The target was the tRNA threonylcarbamoyladenosine biosynthesis protein TsaE from Bacteroidota, represented by this sequence: MKTFKQISLQEMPLVAKEILALFPTAKVFLLQGNLGAGKTTLTQNFCKLLNVIDTAASPTYSIVNEYKTAQGNSVFHLDLYRLKNVEEALNAGVEEVLFSGCYCFVEWFEIAEDLLPENCAIIEIEKAESDTRNIVVRSF

The starting design was a minibinder of 83 residues: MSEEEKAKELEKKIFNAIQSGKYDLEKLIEEIAKFSYKEGRKVLDKLKEFIKEEKDEAKKEAFLKLYLQASKALHRADKRRKQ

Predicted starting complex, target first:
Amino acid sequence: MKTFKQISLQEMPLVAKEILALFPTAKVFLLQGNLGAGKTTLTQNFCKLLNVIDTAASPTYSIVNEYKTAQGNSVFHLDLYRLKNVEEALNAGVEEVLFSGCYCFVEWFEIAEDLLPENCAIIEIEKAESDTRNIVVRSF
Amino acid sequence: MSEEEKAKELEKKIFNAIQSGKYDLEKLIEEIAKFSYKEGRKVLDKLKEFIKEEKDEAKKEAFLKLYLQASKALHRADKRRKQ
Repeated sequence: MKTFKQISLQEMPLVAKEILALFPTAKVFLLQGNLGAGKTTLTQNFCKLLNVIDTAASPTYSIVNEYKTAQGNSVFHLDLYRLKNVEEALNAGVEEVLFSGCYCFVEWFEIAEDLLPENCAIIEIEKAESDTRNIVVRSF
Repeated sequence: MSEEEKAKELEKKIFNAIQSGKYDLEKLIEEIAKFSYKEGRKVLDKLKEFIKEEKDEAKKEAFLKLYLQASKALHRADKRRKQ
């Protein structure tokens, strides 16, 4: 378990790098936090660290967003906000992506909790004072 | 009987068992998890079809519960074989 207190926007790239180093065998990262807490911003920082060619923020209409790295690997961003139940997650191909072996950054993961592989990490983000964030990362 | 033929028979057994309402969930999970990952995955893929097509909510929930627990059991079994 690691806690990052009062993290500014400028510090987010370093925090993202440290999170990946703390969980070197994890591929699935679960982002927990209220709307506007910064889950998508943190995802963009992870995509930069992983050398994603396209920005992770561009396609917000898809449940499953696939991006390519400069090395030719895939990175997935899953936004499960609109799903009603785990069956819809299955129909959207969420399970296949979670078990692909590629990095997956998952927002609103709770509806699909029963589909998660072993060895996930969870990143809890909440707003703090002066437009900063408190971030807790742990094994899930 | 080949593993593929056994998988096809288990698919039918699962369908009939859940349609009848008379089944042992833990036993069905174990039967799926005994397959190689490849063949067990085929059973699970067929179960996804059953979930999608089922209109009775109680039966759909039964198929879904089996799928979720058996998928995890199959992954654990595959992981142990690779150790």

All structures and outcomes described here were predicted rather than measured, and real binding may differ.

With binder Lys72 mutated to His, the interface was predicted to become weaker. In helix 4, the lysine had rested against target Asp114 and hydrogen-bonded to its backbone. Histidine kept that bond, added one to the backbone of target Leu116 and shifted its packing to Leu115. These contacts did not explain the decline, which may have reflected the loss of positive charge beside an acidic surface. Lys72 was retained.

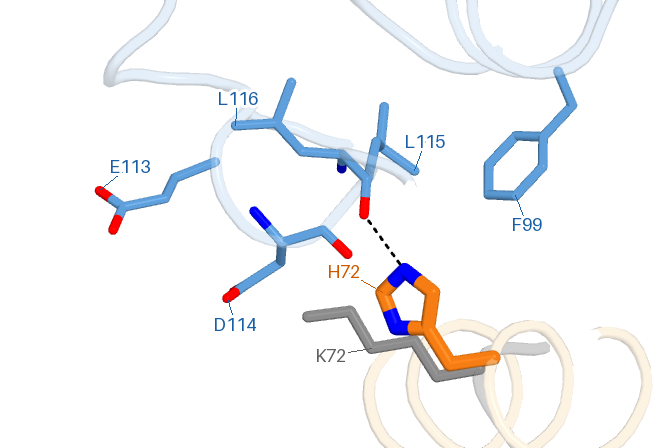
Binder Lys72 to His, with the old side chain in gray, the new one in orange and target Phe99, Glu113, Asp114, Leu115 and Leu116 in blue. Here and below, any dashes link polar atoms that lie close in one sampled model; the text follows the consensus of the predictions, so the two can differ.

Leu68 to Ile together with Lys79 to Ala, both in helix 4, was predicted to benefit binding. Isoleucine lay against target Val86, Asp114 and Leu115, as leucine had, while alanine gave up a salt bridge to target Glu118. A better fit of the branched isoleucine or the helical preference of alanine could have been responsible, but neither mutation was tested alone. This variant became the parent sequence, the basis for further mutation.

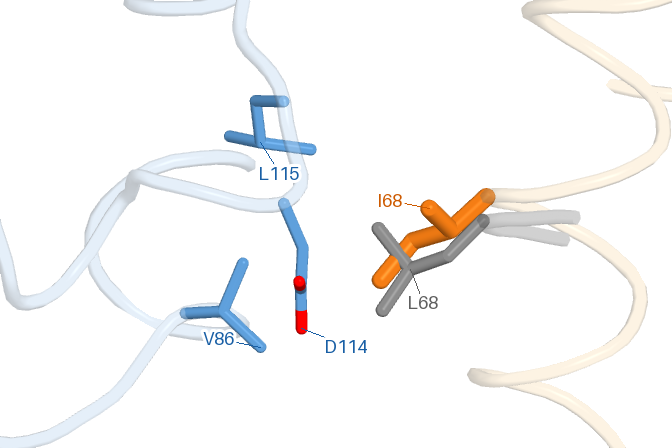
Binder Leu68 to Ile beside target Val86, Asp114 and Leu115.

In the variant combining Tyr67 to Lys with Lys72 to Asn, modelled engagement of the target waned sharply. Tyr67, in helix 4, had packed against target Leu90 and Glu95 and hydrogen-bonded to the latter, while Lys72 had held the backbone of target Asp114. The variant could not be placed reliably on the target, leaving its contacts unknown, and it was discarded.

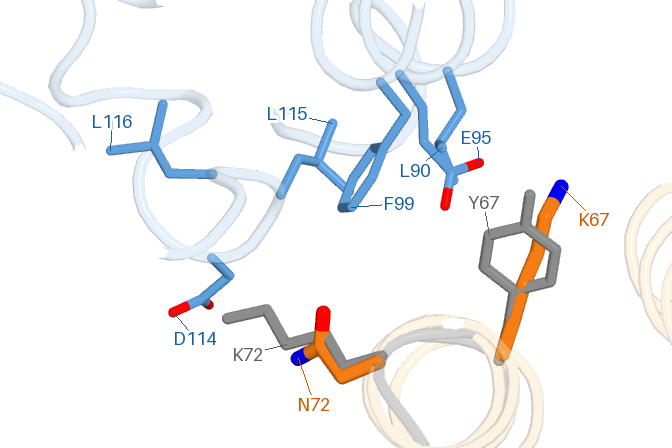
Binder Tyr67 to Lys and Lys72 to Asn, overlaid on the parent's pose near target Leu90, Glu95, Phe99 and Asp114.

The computed effect of pairing Lys72 to Asn with His75 to Ile was strongly unfavorable. In the parent sequence, His75 sat against target Phe99, one helical turn from Lys72. No dependable binding arrangement emerged for the variant. Asparagine may have been too short to replace the lysine, or isoleucine a poor substitute for a flat ring, and neither was kept.

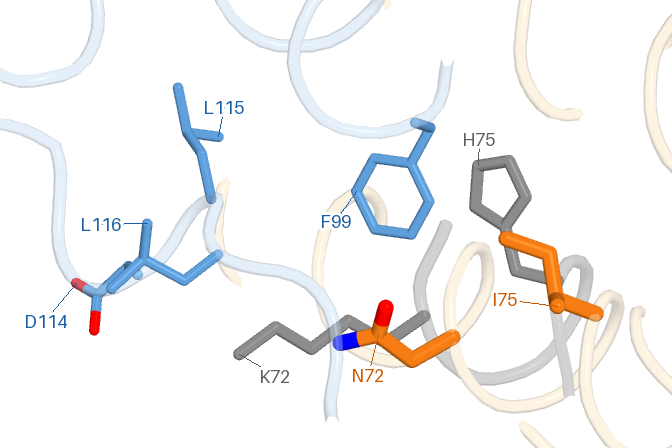
Binder Lys72 to Asn and His75 to Ile with target Phe99, Asp114, Leu115 and Leu116.

Leu64 to Trp with Lys72 to Leu sent predicted binding steeply downward. Leu64 had given helix 4 a hydrophobic contact with target Val86, but the variant's position on the target was uncertain. The bulky indole may have crowded that site, and a leucine side chain could not donate the hydrogen bond made by Lys72. The parent sequence stood.

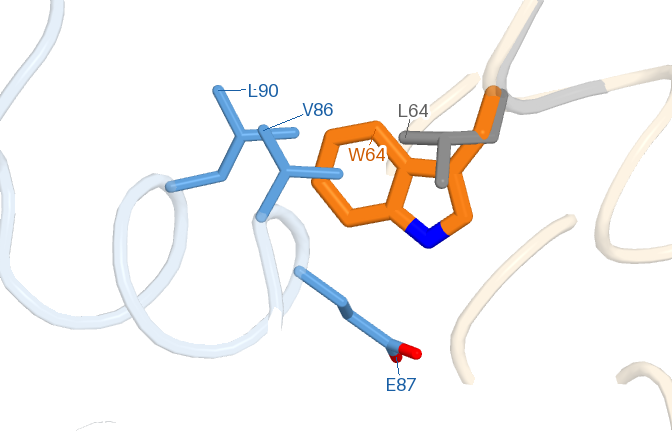
Binder Leu64 to Trp, superimposed on the parent's pose beside target Val86, Glu87 and Leu90.

Under Ser71 to Thr, the interface was expected to weaken. The serine, in helix 4, had hydrogen-bonded to target Glu95, whereas threonine only grazed that residue. Both carry a hydroxyl, so the extra methyl group probably hindered the orientation needed to reach the carboxylate. Serine was retained.

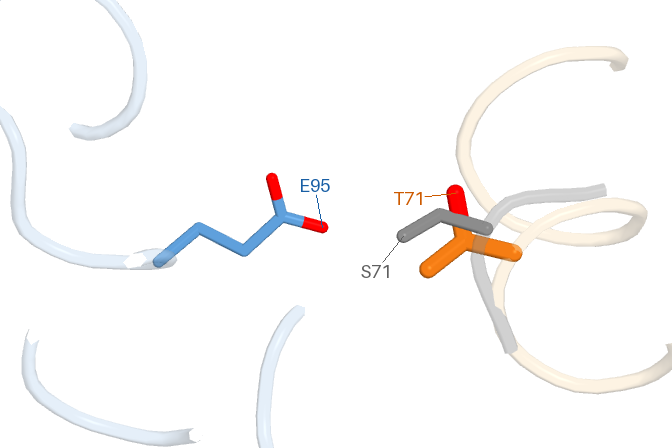
Binder Ser71 to Thr next to target Glu95.

Relative to the parent sequence, Ile51 to Lys with Tyr67 to Lys was predicted to be highly detrimental. Ile51, in helix 3, had leaned on target Glu87, and Tyr67 had covered target Leu90 and Glu95. The variant had no trustworthy placement and was dropped. Although both sites faced glutamates, added positive charge apparently could not replace the packing of the original side chains.

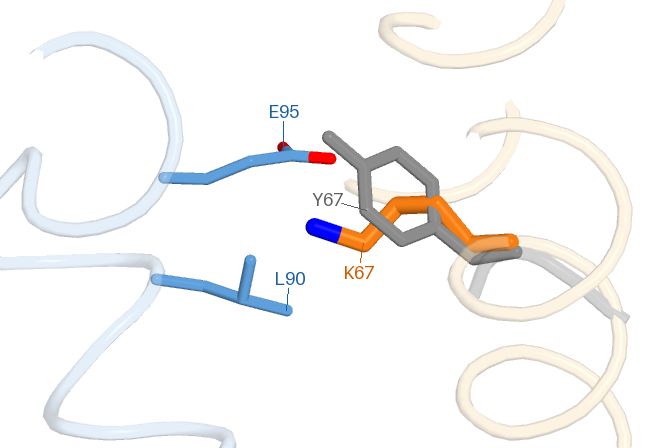
Binder Tyr67 to Lys, laid over the parent's pose with target Leu90 and Glu95.

With Lys48 to Arg, predicted engagement of the target intensified. This helix 3 position kept its salt bridge to target Glu96 and gained a hydrogen bond to the backbone of target Leu90. The broad guanidinium group, with its several donors, plausibly allowed one side chain to serve both partners. Arg48 entered the parent sequence.

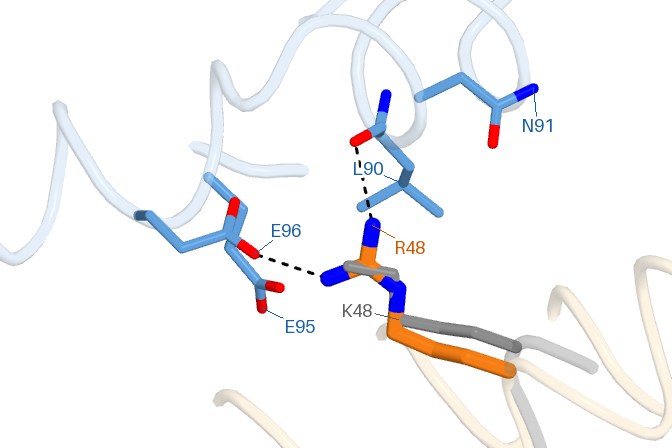
Binder Lys48 to Arg among target Leu90, Asn91, Glu95 and Glu96.

Tyr23 to Phe had an essentially neutral effect on computed binding. The residue lay in a binder loop and made no persistent contact with the target in either form, so removing its hydroxyl presumably mattered little. The mutation was not carried forward.

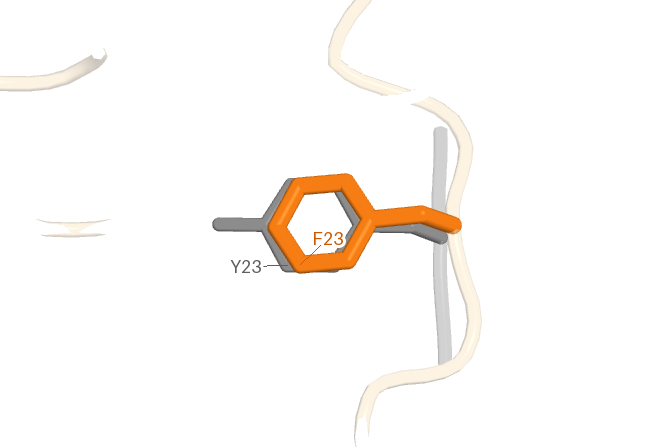
Binder Tyr23 to Phe, with no target residue near enough to be drawn.

For Lys52 to Tyr with Tyr67 to Lys, predicted binding fell markedly. Lys52, in helix 3, had only brushed target Asn91, and the new side chains could not be located with confidence. The variant was rejected. Every variant containing Lys67 had now fared much worse, which suggested that the tyrosine's ring and hydroxyl were important, although that mutation was never isolated.

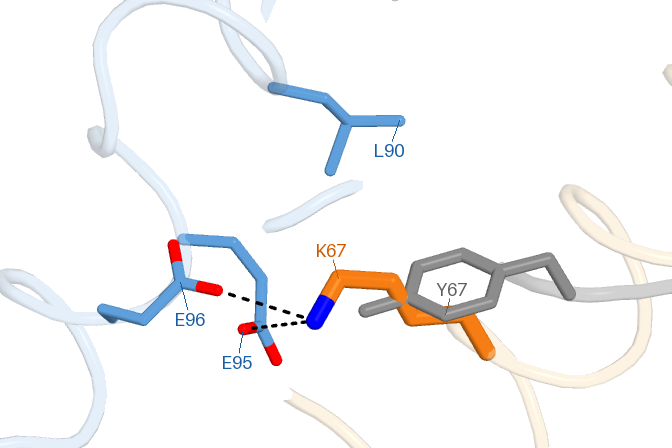
Binder Tyr67 to Lys near target Leu90, Glu95 and Glu96.

With His75 to Arg and Arg76 to Tyr, the modelled interface became stronger. Arg75 remained against target Phe99, while Tyr76 exchanged a salt bridge with target Glu118 for packing against it. Elsewhere, binder Leu64 gained contact with target Glu87, and binder Lys72 with target Phe99. Helix 4 may therefore have settled more closely, though neither mutation could be credited separately. Both joined the parent sequence.

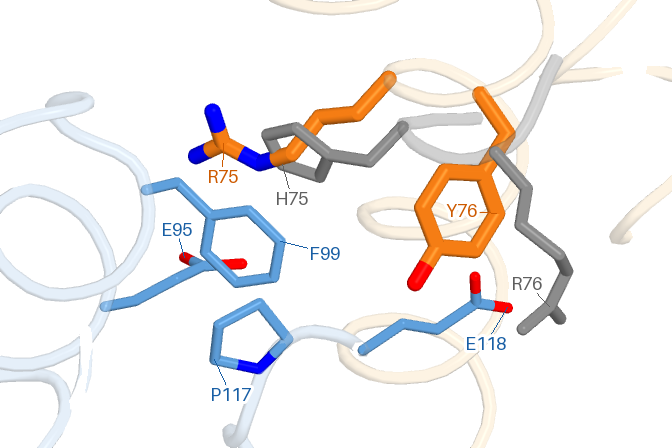
Binder His75 to Arg and Arg76 to Tyr with target Glu95, Phe99, Pro117 and Glu118.

Ile68 to His was expected to be severely detrimental to binding. Isoleucine had nestled among target Val86, Asp114 and Leu115, and this single mutation left the binder without a credible position. A rigid, polar imidazole probably suited the largely hydrophobic site much less than leucine or isoleucine did. Ile68 stayed.

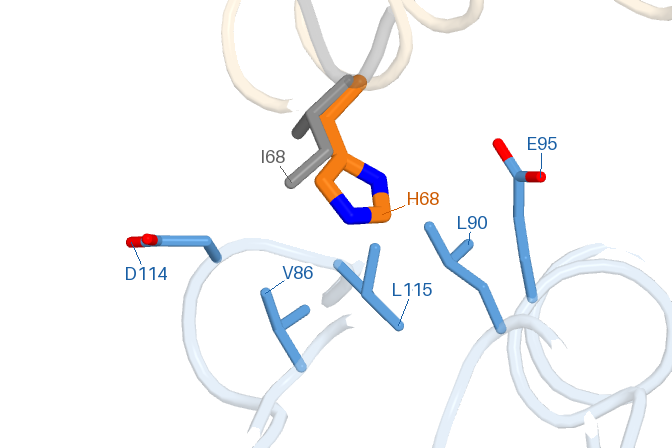
Binder Ile68 to His, overlaid on the parent's pose among target Val86, Leu90, Glu95, Asp114 and Leu115.

After the reversions Arg48 to Lys and Arg75 to His, computed engagement persisted almost unchanged. Lys48 kept the salt bridge to target Glu96 but lost contact with Leu90, and His75 still met target Phe99. Binder Tyr76 gained a hydrogen bond to the backbone of target Glu118, which may have offset the loss of the previously helpful Arg48. The parent sequence kept both arginines.

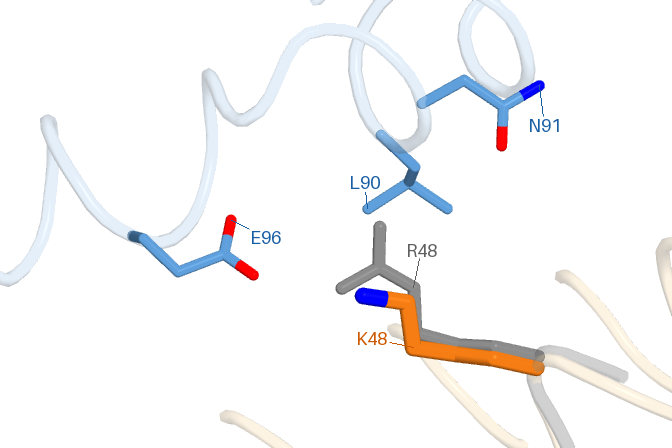
Binder Arg48 to Lys beside target Leu90, Asn91 and Glu96.

The predicted effect of Leu64 to Ile with Tyr76 to Glu was roughly neutral. Ile64 only skimmed target Val86 and Glu87, where leucine had packed, and Glu76 lost the tyrosine's contact with target Glu118. Binder Ile68 also ceased to pack against target Val86. The contacts did not explain why these losses were tolerated, and neither mutation was adopted.

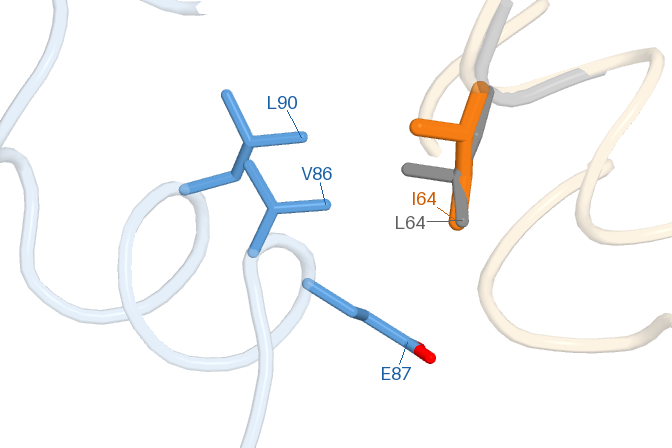
Binder Leu64 to Ile with target Val86, Glu87 and Leu90.

Ile51 to Asn with Arg75 to Asn drove expected binding far downward. Asn51 scarcely reached target Glu87, against which isoleucine had rested, although Asn75 stayed on target Phe99. Binder Arg48 traded its bonds to target Leu90 and Glu96 for a hydrogen bond to Asn91, and binder Leu64 lost its contact with target Val86. The small polar replacements thus seemed to unsettle both helices, and the variant was set aside.

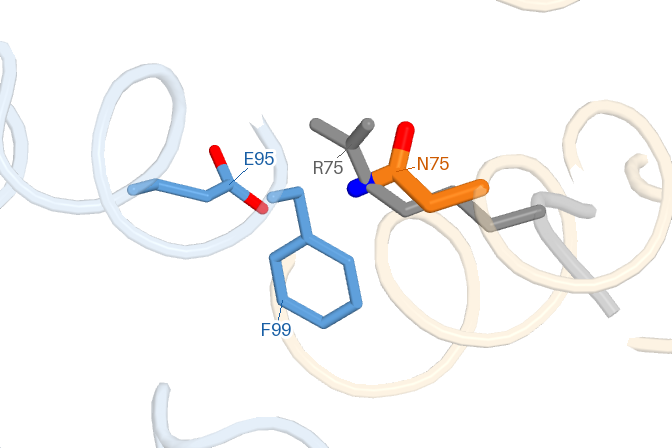
Binder Arg75 to Asn near target Glu95 and Phe99.

Under Arg75 to Phe, the interface was predicted to strengthen. Phenylalanine preserved the contact with target Phe99, while neighboring binder Tyr76 gained both packing against Phe99 and a hydrogen bond to the backbone of target Glu118. A nonpolar ring probably complemented the target's aromatic side chain better than arginine had, and the mutation was kept.

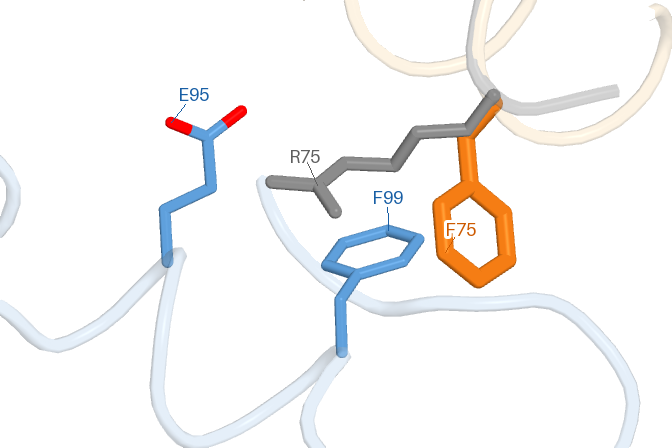
Binder Arg75 to Phe near target Glu95 and Phe99.

The best design overall, predicted to be far better than the starting one, carried Lys48 to Arg, Leu68 to Ile, His75 to Phe, Arg76 to Tyr and Lys79 to Ala. Its interface was modelled with confidence, and its sequence was: MSEEEKAKELEKKIFNAIQSGKYDLEKLIEEIAKFSYKEGRKVLDKLREFIKEEKDEAKKEAFLKLYIQASKALFYADARRKQ

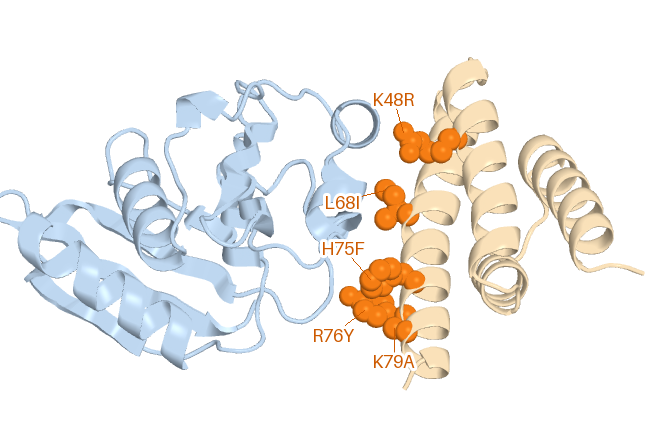
The whole final complex, with the target in pale blue, the binder in pale orange and the side chains that differ from the start as orange spheres.

Taken together, the predictions favored a binder whose helix 4 covered the target's hydrophobic residues while making well-placed hydrogen bonds around them. At the center, they favored an aliphatic side chain at binder position 68, against target Val86 and Leu115, and serine at 71 to bond with target Glu95. Paired mutations also pointed to tyrosine at 67, spanning target Leu90 and Glu95. Further along, lysine was preferred at 72, where it reached the target backbone at Asp114 and Leu116, and phenylalanine at 75, against target Phe99. Binder Leu64 and Tyr76 extended the packing, although their joint replacement by isoleucine and glutamate was tolerated. On helix 3, the favored design had arginine at 48, bonded to the backbone of target Leu90, and isoleucine at 51 against target Glu87.

The predictions disfavored histidine at binder position 68 strongly, and threonine at 71 or histidine at 72 less severely. Lysine at 67, asparagine or leucine at 72, tryptophan at 64, isoleucine or asparagine at 75 and polar residues at 51 appeared only in double mutants that fared much worse, so their individual costs remained uncertain. Despite the acidity of the site, both original salt bridges to target Glu118 were given up in improved variants, suggesting that close packing and hydrogen bonds to the target counted for more in predicted binding than positive charge alone.